# Editing a nanobody against a bacterial MerR family transcriptional regulator

The target, a MerR family transcriptional regulator: MAVIRKKLFYKIGDVCKLCSIQPHVLRYWETEFTLLSPAKNRAGQRIYREKDLQLVQAIKQLLYQEGYTISGANKKLLDDGKSDLPLFKQSFKADQGPALSEIQKELEEILKILD

The starting nanobody and first parent sequence: QVQLQESGGGLVQAGDSLRLSCTTSGSDFEDLTVGWFRQAPGEEREFGASILWYGIKFYADSVKGRFTISRDNAKNTVYLQMNSLKAEDTAVYYCAAGVFGALREPGDYDYWGQGTQVTVSS

Structure prediction before any mutation:
Amino acid sequence: MAVIRKKLFYKIGDVCKLCSIQPHVLRYWETEFTLLSPAKNRAGQRIYREKDLQLVQAIKQLLYQEGYTISGANKKLLDDGKSDLPLFKQSFKADQGPALSEIQKELEEILKILD
Amino acid sequence: QVQLQESGGGLVQAGDSLRLSCTTSGSDFEDLTVGWFRQAPGEEREFGASILWYGIKFYADSVKGRFTISRDNAKNTVYLQMNSLKAEDTAVYYCAAGVFGALREPGDYDYWGQGTQVTVSS
């Protein structure tokens, strides 16, 4: 289906098939990568968005093709996120930058839709 | 359907800087990875840089440190700032967009612009 804007939600099994990653690896990455924090529905199931799929692909590229360590890859993702946020949201909060705040707001919006 | 329009190409001297722009229309900009590719005469299209959701960025080794990709979601525009240009940077530069564009292959991108010429003279 051609979709101009995708707002579809994916379960962990779908993400693993689309991104060619085993579920236990994806769950481990969720504990190690700050930006990879999918919402959970009322049943406690993980809900992923298109943006999460892009993030999983970025993690694969960093770890498997560019030789980053997990901690190094996490730092790169956080650093890149801080540089592209609106100026009023960019602060001197290293490691806790506006990127995390923006993801939290998006997750809360998803939870409203699912409830 | 996503439509991409490149601008900002031209003739510059080696060592100069140039900024390319890629403006999107017809789709939600923030859901797409945007990448820049380039093609010199007689060569295959080469990956330059890409920018993902929340500004995650990838660069080819040949441009890392000299080129900077960025996005302005309010303007639906992605920029490629090219510094310290060299004659070997001469090419047609293409903007591309897709969901799985974090990978470096042209086949990972669904939409393409018409290209803008960048020529670097000595």

All structures and binding outcomes here are predictions, with no experimental measurements behind them.

## D31L+G55L+F58R

Would swapping the parent sequence for the D31L+G55L+F58R variant improve predicted binding?

Result: No, a large setback. In the parent sequence, binder F58 rests against target A58, Q61, L62 and E66, while binder D31 makes a backbone hydrogen bond to target Q54. Binder G55 grazes target D80 and D84. The variant cannot be placed reliably. Arginine may suit the phenylalanine's partly nonpolar site poorly, though no edit is isolated.

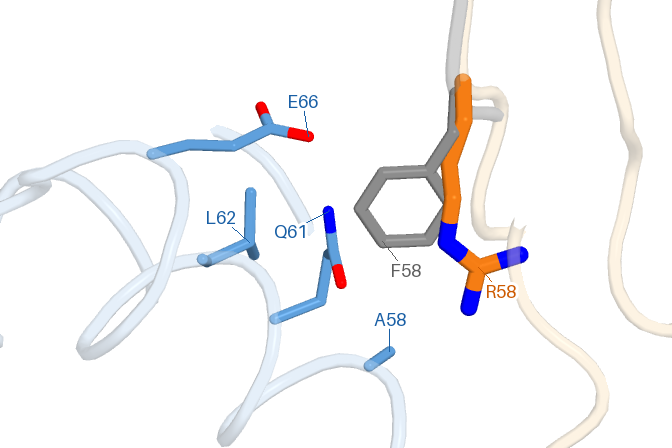
F58R, laid onto the earlier pose beside target A58, Q61, L62 and E66, with the old side chain gray, the new one orange and target residues blue. In every panel, a dashed line is a polar contact in that particular model; the text counts only contacts that most of the models share.

## V99L

Does V99L affect how the nanobody is predicted to bind?

Result: It doesn't appear to. This CDR3 position trades packing against target E50 for a backbone hydrogen bond to target Q54. The longer aliphatic side chain seems tolerated, but the parent sequence stays.

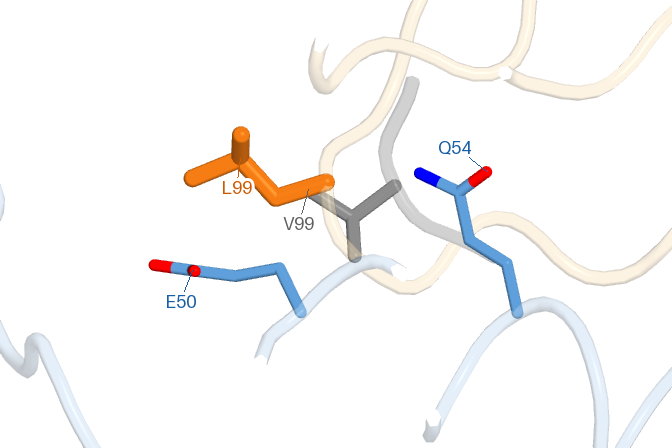
V99L beside target E50 and Q54.

## L32M+F58L

Is predicted binding better after L32M+F58L, or not?

Result: Not. It's far worse. Binder L32 only brushes target Q54 beforehand, whereas binder F58 lies against the helix carrying target Q61 and L62. Losing that broad ring is the likelier cause, although the variant has no dependable pose to confirm it.

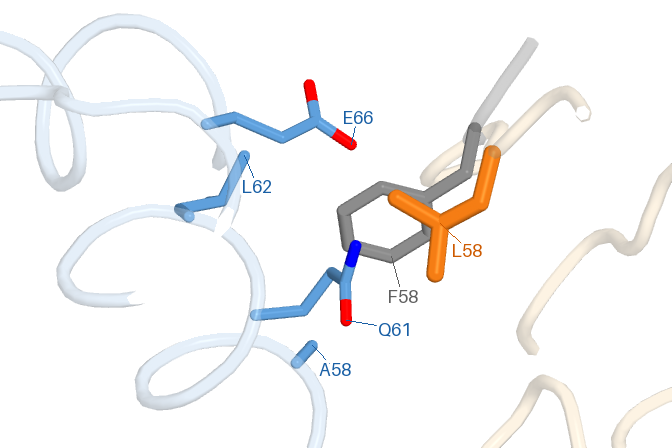
F58L beside target A58, Q61, L62 and E66.

## Y54V+F58Y

Is it true that Y54V+F58Y would leave predicted binding unaffected?

Result: No, it would drop sharply. Binder Y54 initially skims target D80 and G81, and the variant's contacts are uncertain. Tyrosine keeps the ring at binder position 58 but adds a hydroxyl that may be awkward to bury. The smaller valine could also contribute.

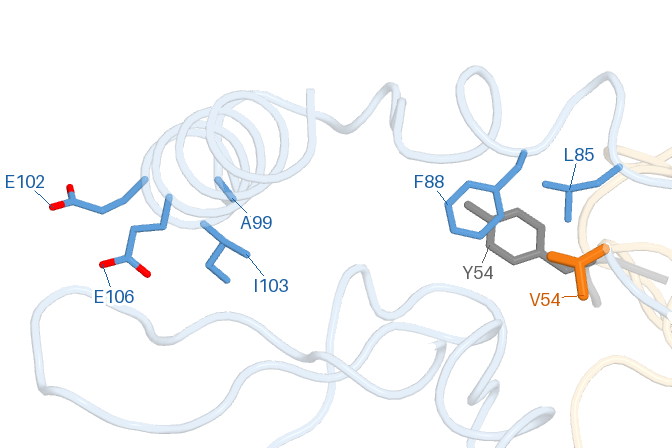
Y54V with target L85, F88, A99, E102, I103 and E106.

## Y54W+A102M

Would Y54W+A102M improve on the parent sequence?

Result: No, a predicted setback. Both edits enlarge peripheral side chains: binder Y54 has only glancing contacts, and binder A102 has no persistent ones. The variant finds no convincing placement, so the contacts do not explain the loss.

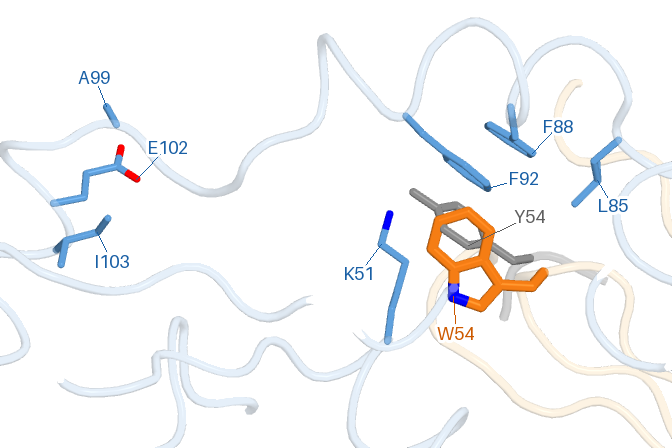
Y54W with target residues including K51, L85, F88 and F92.

## D31Q+K57N+A102Q

Does D31Q+K57N+A102Q affect modelled binding?

Result: It seems to: modelled binding weakens. Binder K57 makes backbone hydrogen bonds to target K76 and D80, a hydrogen bond to S83 and a salt bridge with D84. Short, neutral asparagine cannot keep that bridge, but with accompanying edits and an unresolved pose, the cause remains open.

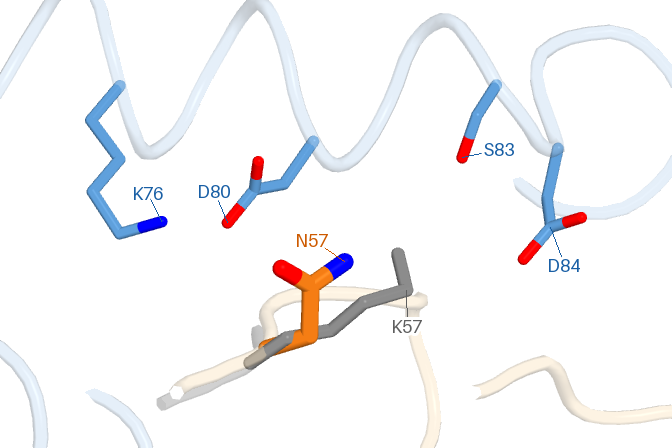
K57N with target K76, D80, S83 and D84.

## L32Y+W53A

Is computed binding better after L32Y+W53A, or not?

Result: Better, yes, by a wide margin. Binder position 32 just grazes target Q54 before and after. Alanine at binder position 53 keeps the packing against target K51 and adds a backbone hydrogen bond to Q54. Neighbouring binder Y54 now rests on target L35, K51 and L55. Removing the bulky indole may let CDR2 settle closer, though neither edit is tested alone. Both enter the parent sequence.

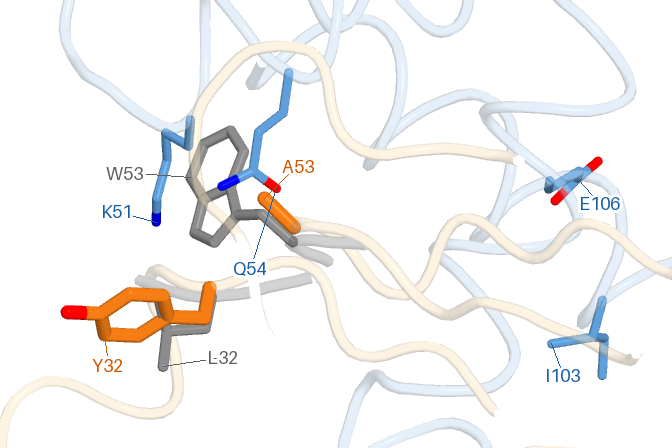
W53A and L32Y with target K51, Q54, I103 and E106.

## Y32N+A53I+Y54K

Would Y32N+A53I+Y54K leave predicted binding unaffected?

Result: No, it would fall steeply. Binder N32 loses touch with the target, while binder I53 keeps the backbone bond and packs against target K51 and Q54. Binder K54 gives up the tyrosine's site on target L35, K51 and L55, merely skirting D80, G81 and D84. A charged chain is plausibly a poor substitute for a ring against leucines.

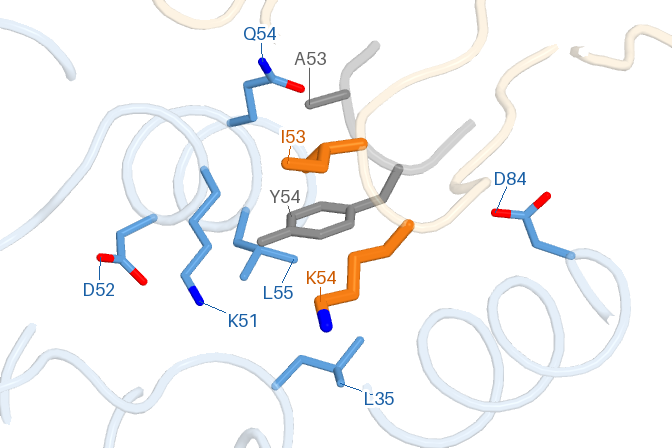
Y54K and A53I with target L35, K51, D52, Q54, L55 and D84.

## Y54K+L103T

Would replacing the parent sequence with Y54K+L103T improve expected binding?

Result: No, a major setback. The edits remove binder Y54's ring from target L35, K51 and L55, and shorten binder L103, which lies against target Q61. No trustworthy pose emerges. Either loss of nonpolar surface could be responsible.

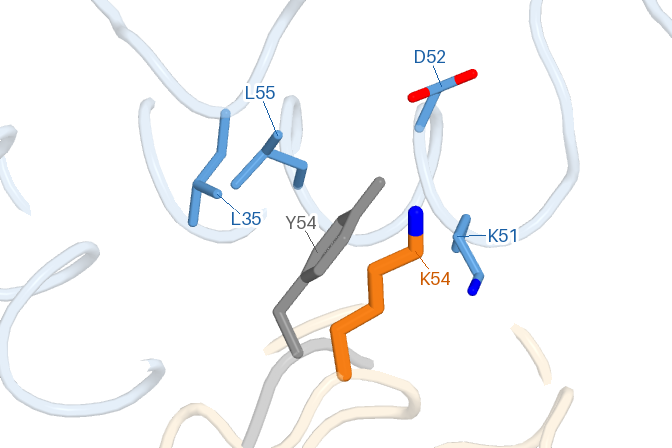
Y54K, laid onto the earlier pose beside target L35, K51, D52 and L55.

## T33N

Does T33N change how the nanobody is predicted to bind?

Result: It seems to: predicted binding weakens greatly. Binder T33 in CDR1 hydrogen-bonds to target Q54, whereas asparagine only leans against it. This lone edit suggests that polarity is not enough, and that threonine's hydroxyl has a reach and orientation the amide cannot match.

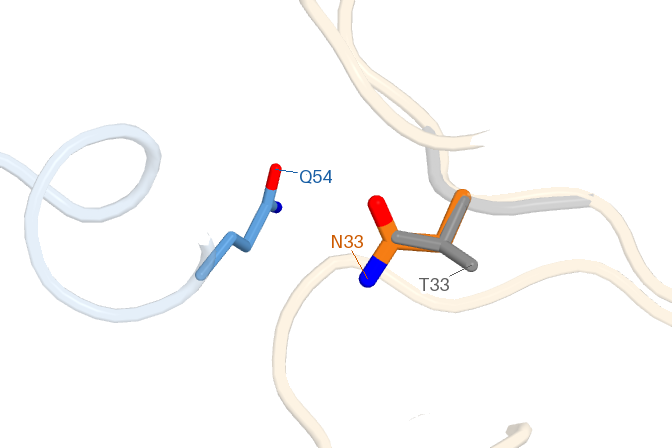
T33N beside target Q54, with the old binder laid onto the new pose.

## G55N+K57R+V99L

Is predicted binding better after G55N+K57R+V99L, or not?

Result: Better, yes. Binder N55, like glycine, hardly engages target D80 and D84. Binder R57 retains the backbone bonds to target K76 and D80 but loses lysine's links to S83 and D84. Binder L99 packs against target K6 and E50, where valine now only grazes E50, and binder D31 gains a salt bridge with target K6. V99L alone is neutral in the starting design, so the gain may depend on context. All three edits carry forward.

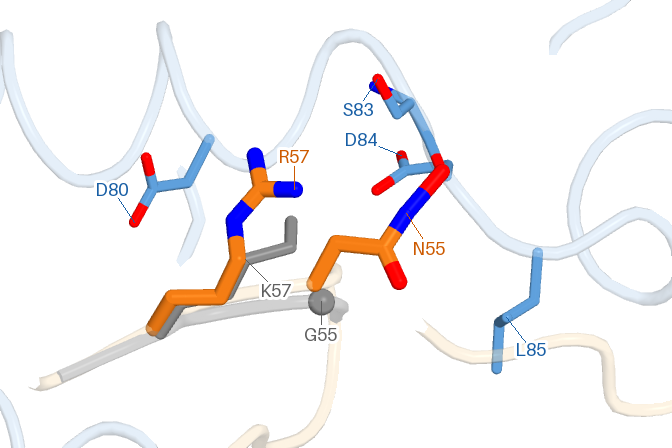
K57R and G55N with target D80, S83, D84 and L85.

## N55R

Is it true that N55R would leave modelled binding unaffected?

Result: Yes, essentially unaffected. Arginine turns a light touch on target D80 and D84 into a salt bridge with D84. The cost of desolvating charges and ordering a flexible side chain may cancel the attraction. The parent sequence keeps N55.

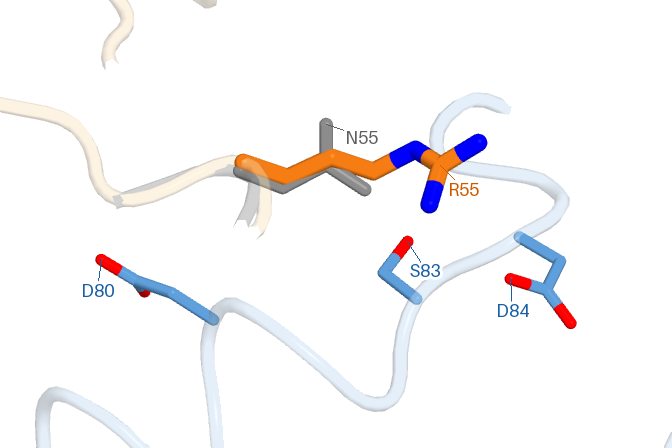
N55R beside target D80, S83 and D84, with the old binder laid onto the new pose.

## F58L+L99W+L103T

Would F58L+L99W+L103T be an improvement on the parent sequence?

Result: No, a severe predicted setback. Each edit alters a packing residue: binder F58 around target L62, binder L99 on target K6 and E50, and binder L103 on target Q61. The variant's placement is uncertain. F58L and L103T recur from earlier losses, so tryptophan cannot be singled out.

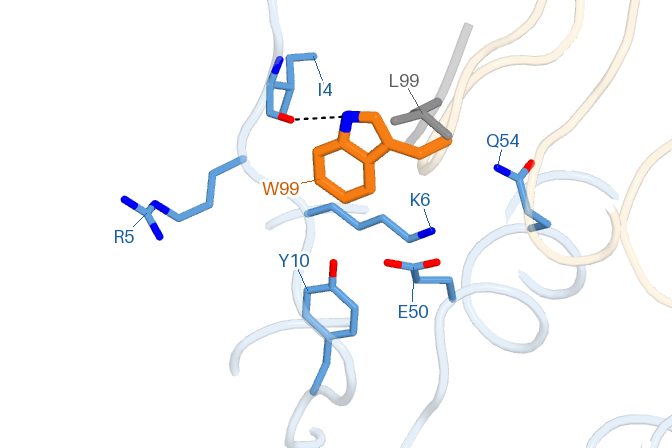
L99W with target I4, R5, K6, Y10, E50 and Q54.

## E30L+R57K

Does E30L+R57K affect computed binding?

Result: It doesn't appear to. Binder position 30 has no lasting contact either way, and lysine at 57 preserves both the charge and the backbone bonds to target K76 and D80. Binder N55 gains a hydrogen bond to target D80's backbone, and binder F100 reaches target L18, without net benefit. Neither edit is kept.

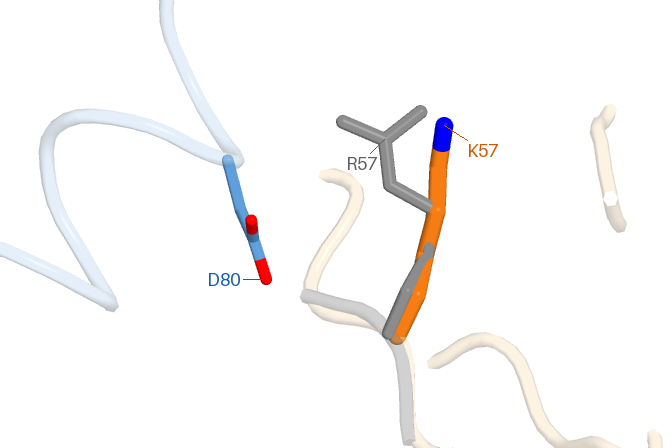
R57K beside target D80.

## A53L+R57Q

Is predicted binding better after A53L+R57Q, or not?

Result: Not. It's much worse. The contacts do not explain this: both positions keep their backbone bonds, binder L53 adds packing on target Q54, and binder F100 and G101 gain contacts with target L18 and Q57, respectively. Crowding at binder position 53 or lost positive charge near acidic target D80 are possibilities.

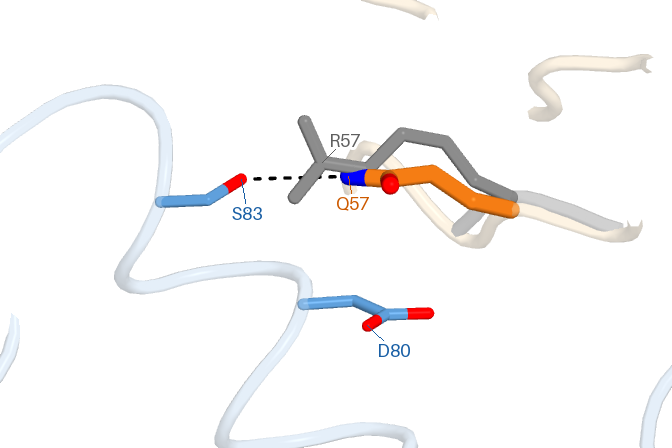
R57Q beside target D80 and S83.

## R104L

Would R104L leave expected binding unaffected?

Result: No, it would rise. Binder R104, salt-bridged to target E66 in the starting design, by now simply packs against Q61. Leucine scarcely reaches that residue, yet binder Y54 and I56 gain packing on target L55, and binder F100 on target L18. The benefit may be indirect, with a shorter, neutral side chain letting the loops seat better. R104L joins the parent sequence.

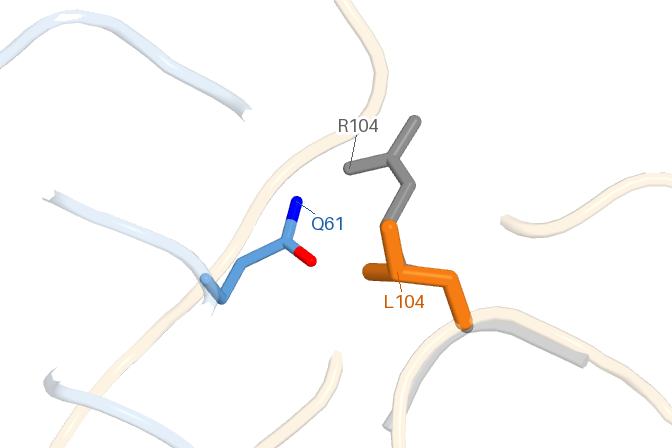
R104L beside target Q61, with the old binder laid onto the new pose.

## L52I+F58I+L104G

Would swapping the parent sequence for L52I+F58I+L104G improve predicted binding?

Result: No, a large setback. Beta-branched isoleucines replace binder L52, which rests on target Q54, and binder F58, which covers target A58, Q61, L62 and E66. Glycine may also loosen CDR3. No reliable pose results, and the lost phenylalanine is again a suspect.

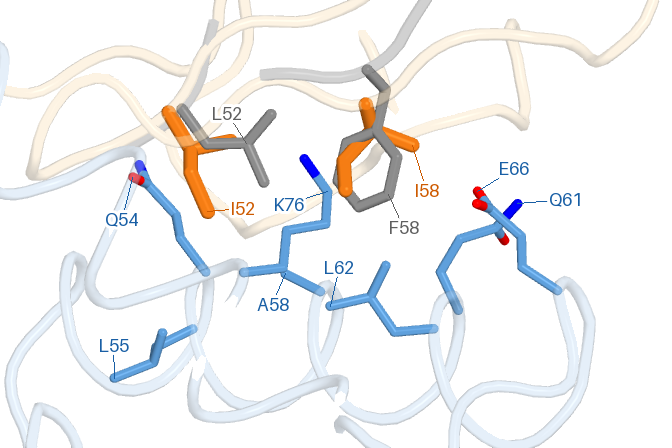
F58I and L52I with target residues including Q54, A58, Q61, L62 and E66.

## F100W+L103S+G107E

Does F100W+L103S+G107E affect modelled binding?

Result: It seems to: modelled binding weakens considerably. Binder F100 nestles among target L18, C19, L53 and Q57, with a backbone bond to E50. Tryptophan reaches target I4 but loses C19, L53 and that bond. Binder S103 abandons target Q57 and Q61, while binder position 107 remains without steady contact. Binder A102 gains target A58, but binder T33 loses its bond to target Q54, and binder I56 its packing on target L55. Reshaping CDR3 apparently disturbs the other loops.

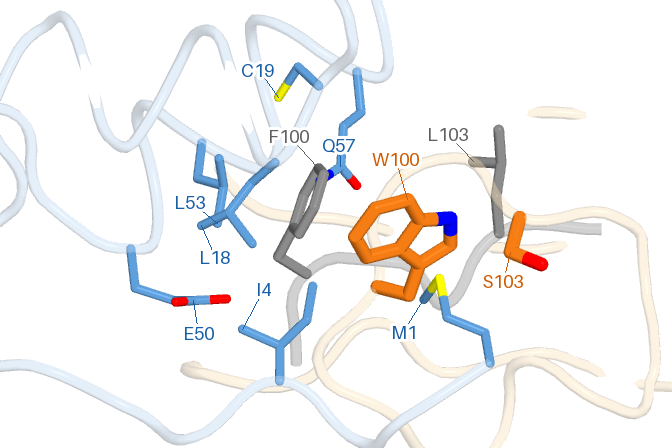
F100W and L103S with target residues including I4, L18, C19, L53 and Q57.

## The final design

The best design carries L32Y+W53A+G55N+K57R+V99L+R104L and is predicted to bind far better than the start, with a confidently modelled interface.

Its sequence: QVQLQESGGGLVQAGDSLRLSCTTSGSDFEDYTVGWFRQAPGEEREFGASILAYNIRFYADSVKGRFTISRDNAKNTVYLQMNSLKAEDTAVYYCAAGLFGALLEPGDYDYWGQGTQVTVSS

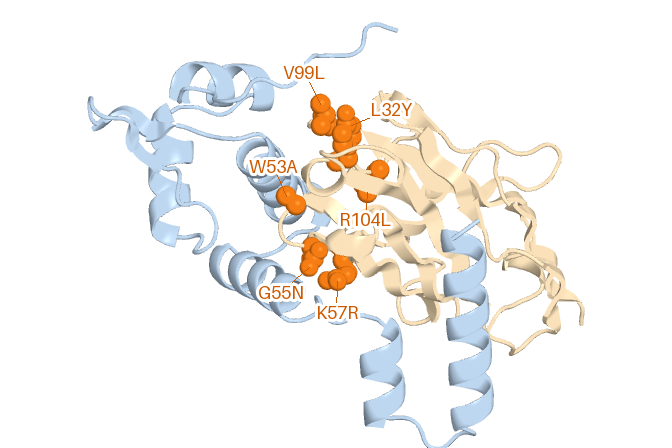
The final complex, with the target pale blue, the binder pale orange and side chains that differ from the start as orange spheres.

## What this target wants

The predictions favor hydrogen bonds to target Q54, from binder T33 and through backbone contacts at binder D31 and A53. Around them they favor nonpolar packing: binder Y54 on target L35 and L55, binder F58 on target A58 and L62, and binder F100 on target L18, C19 and L53. Aliphatic binder L52, I56, L99 and L103 fill out this surface.

At the edges, they favor acidic binder D28 and D31 near target K6, arginine or lysine at binder position 57, and leucine over arginine at 104. An extra salt bridge from binder position 55 brings no evident predicted gain.

The predictions disfavor asparagine at binder position 33. On the less direct evidence of combined edits, they also disfavor replacing binder F58, Y54 or F100, bulk at 53, a neutral amide at 57 and small polar side chains at 103.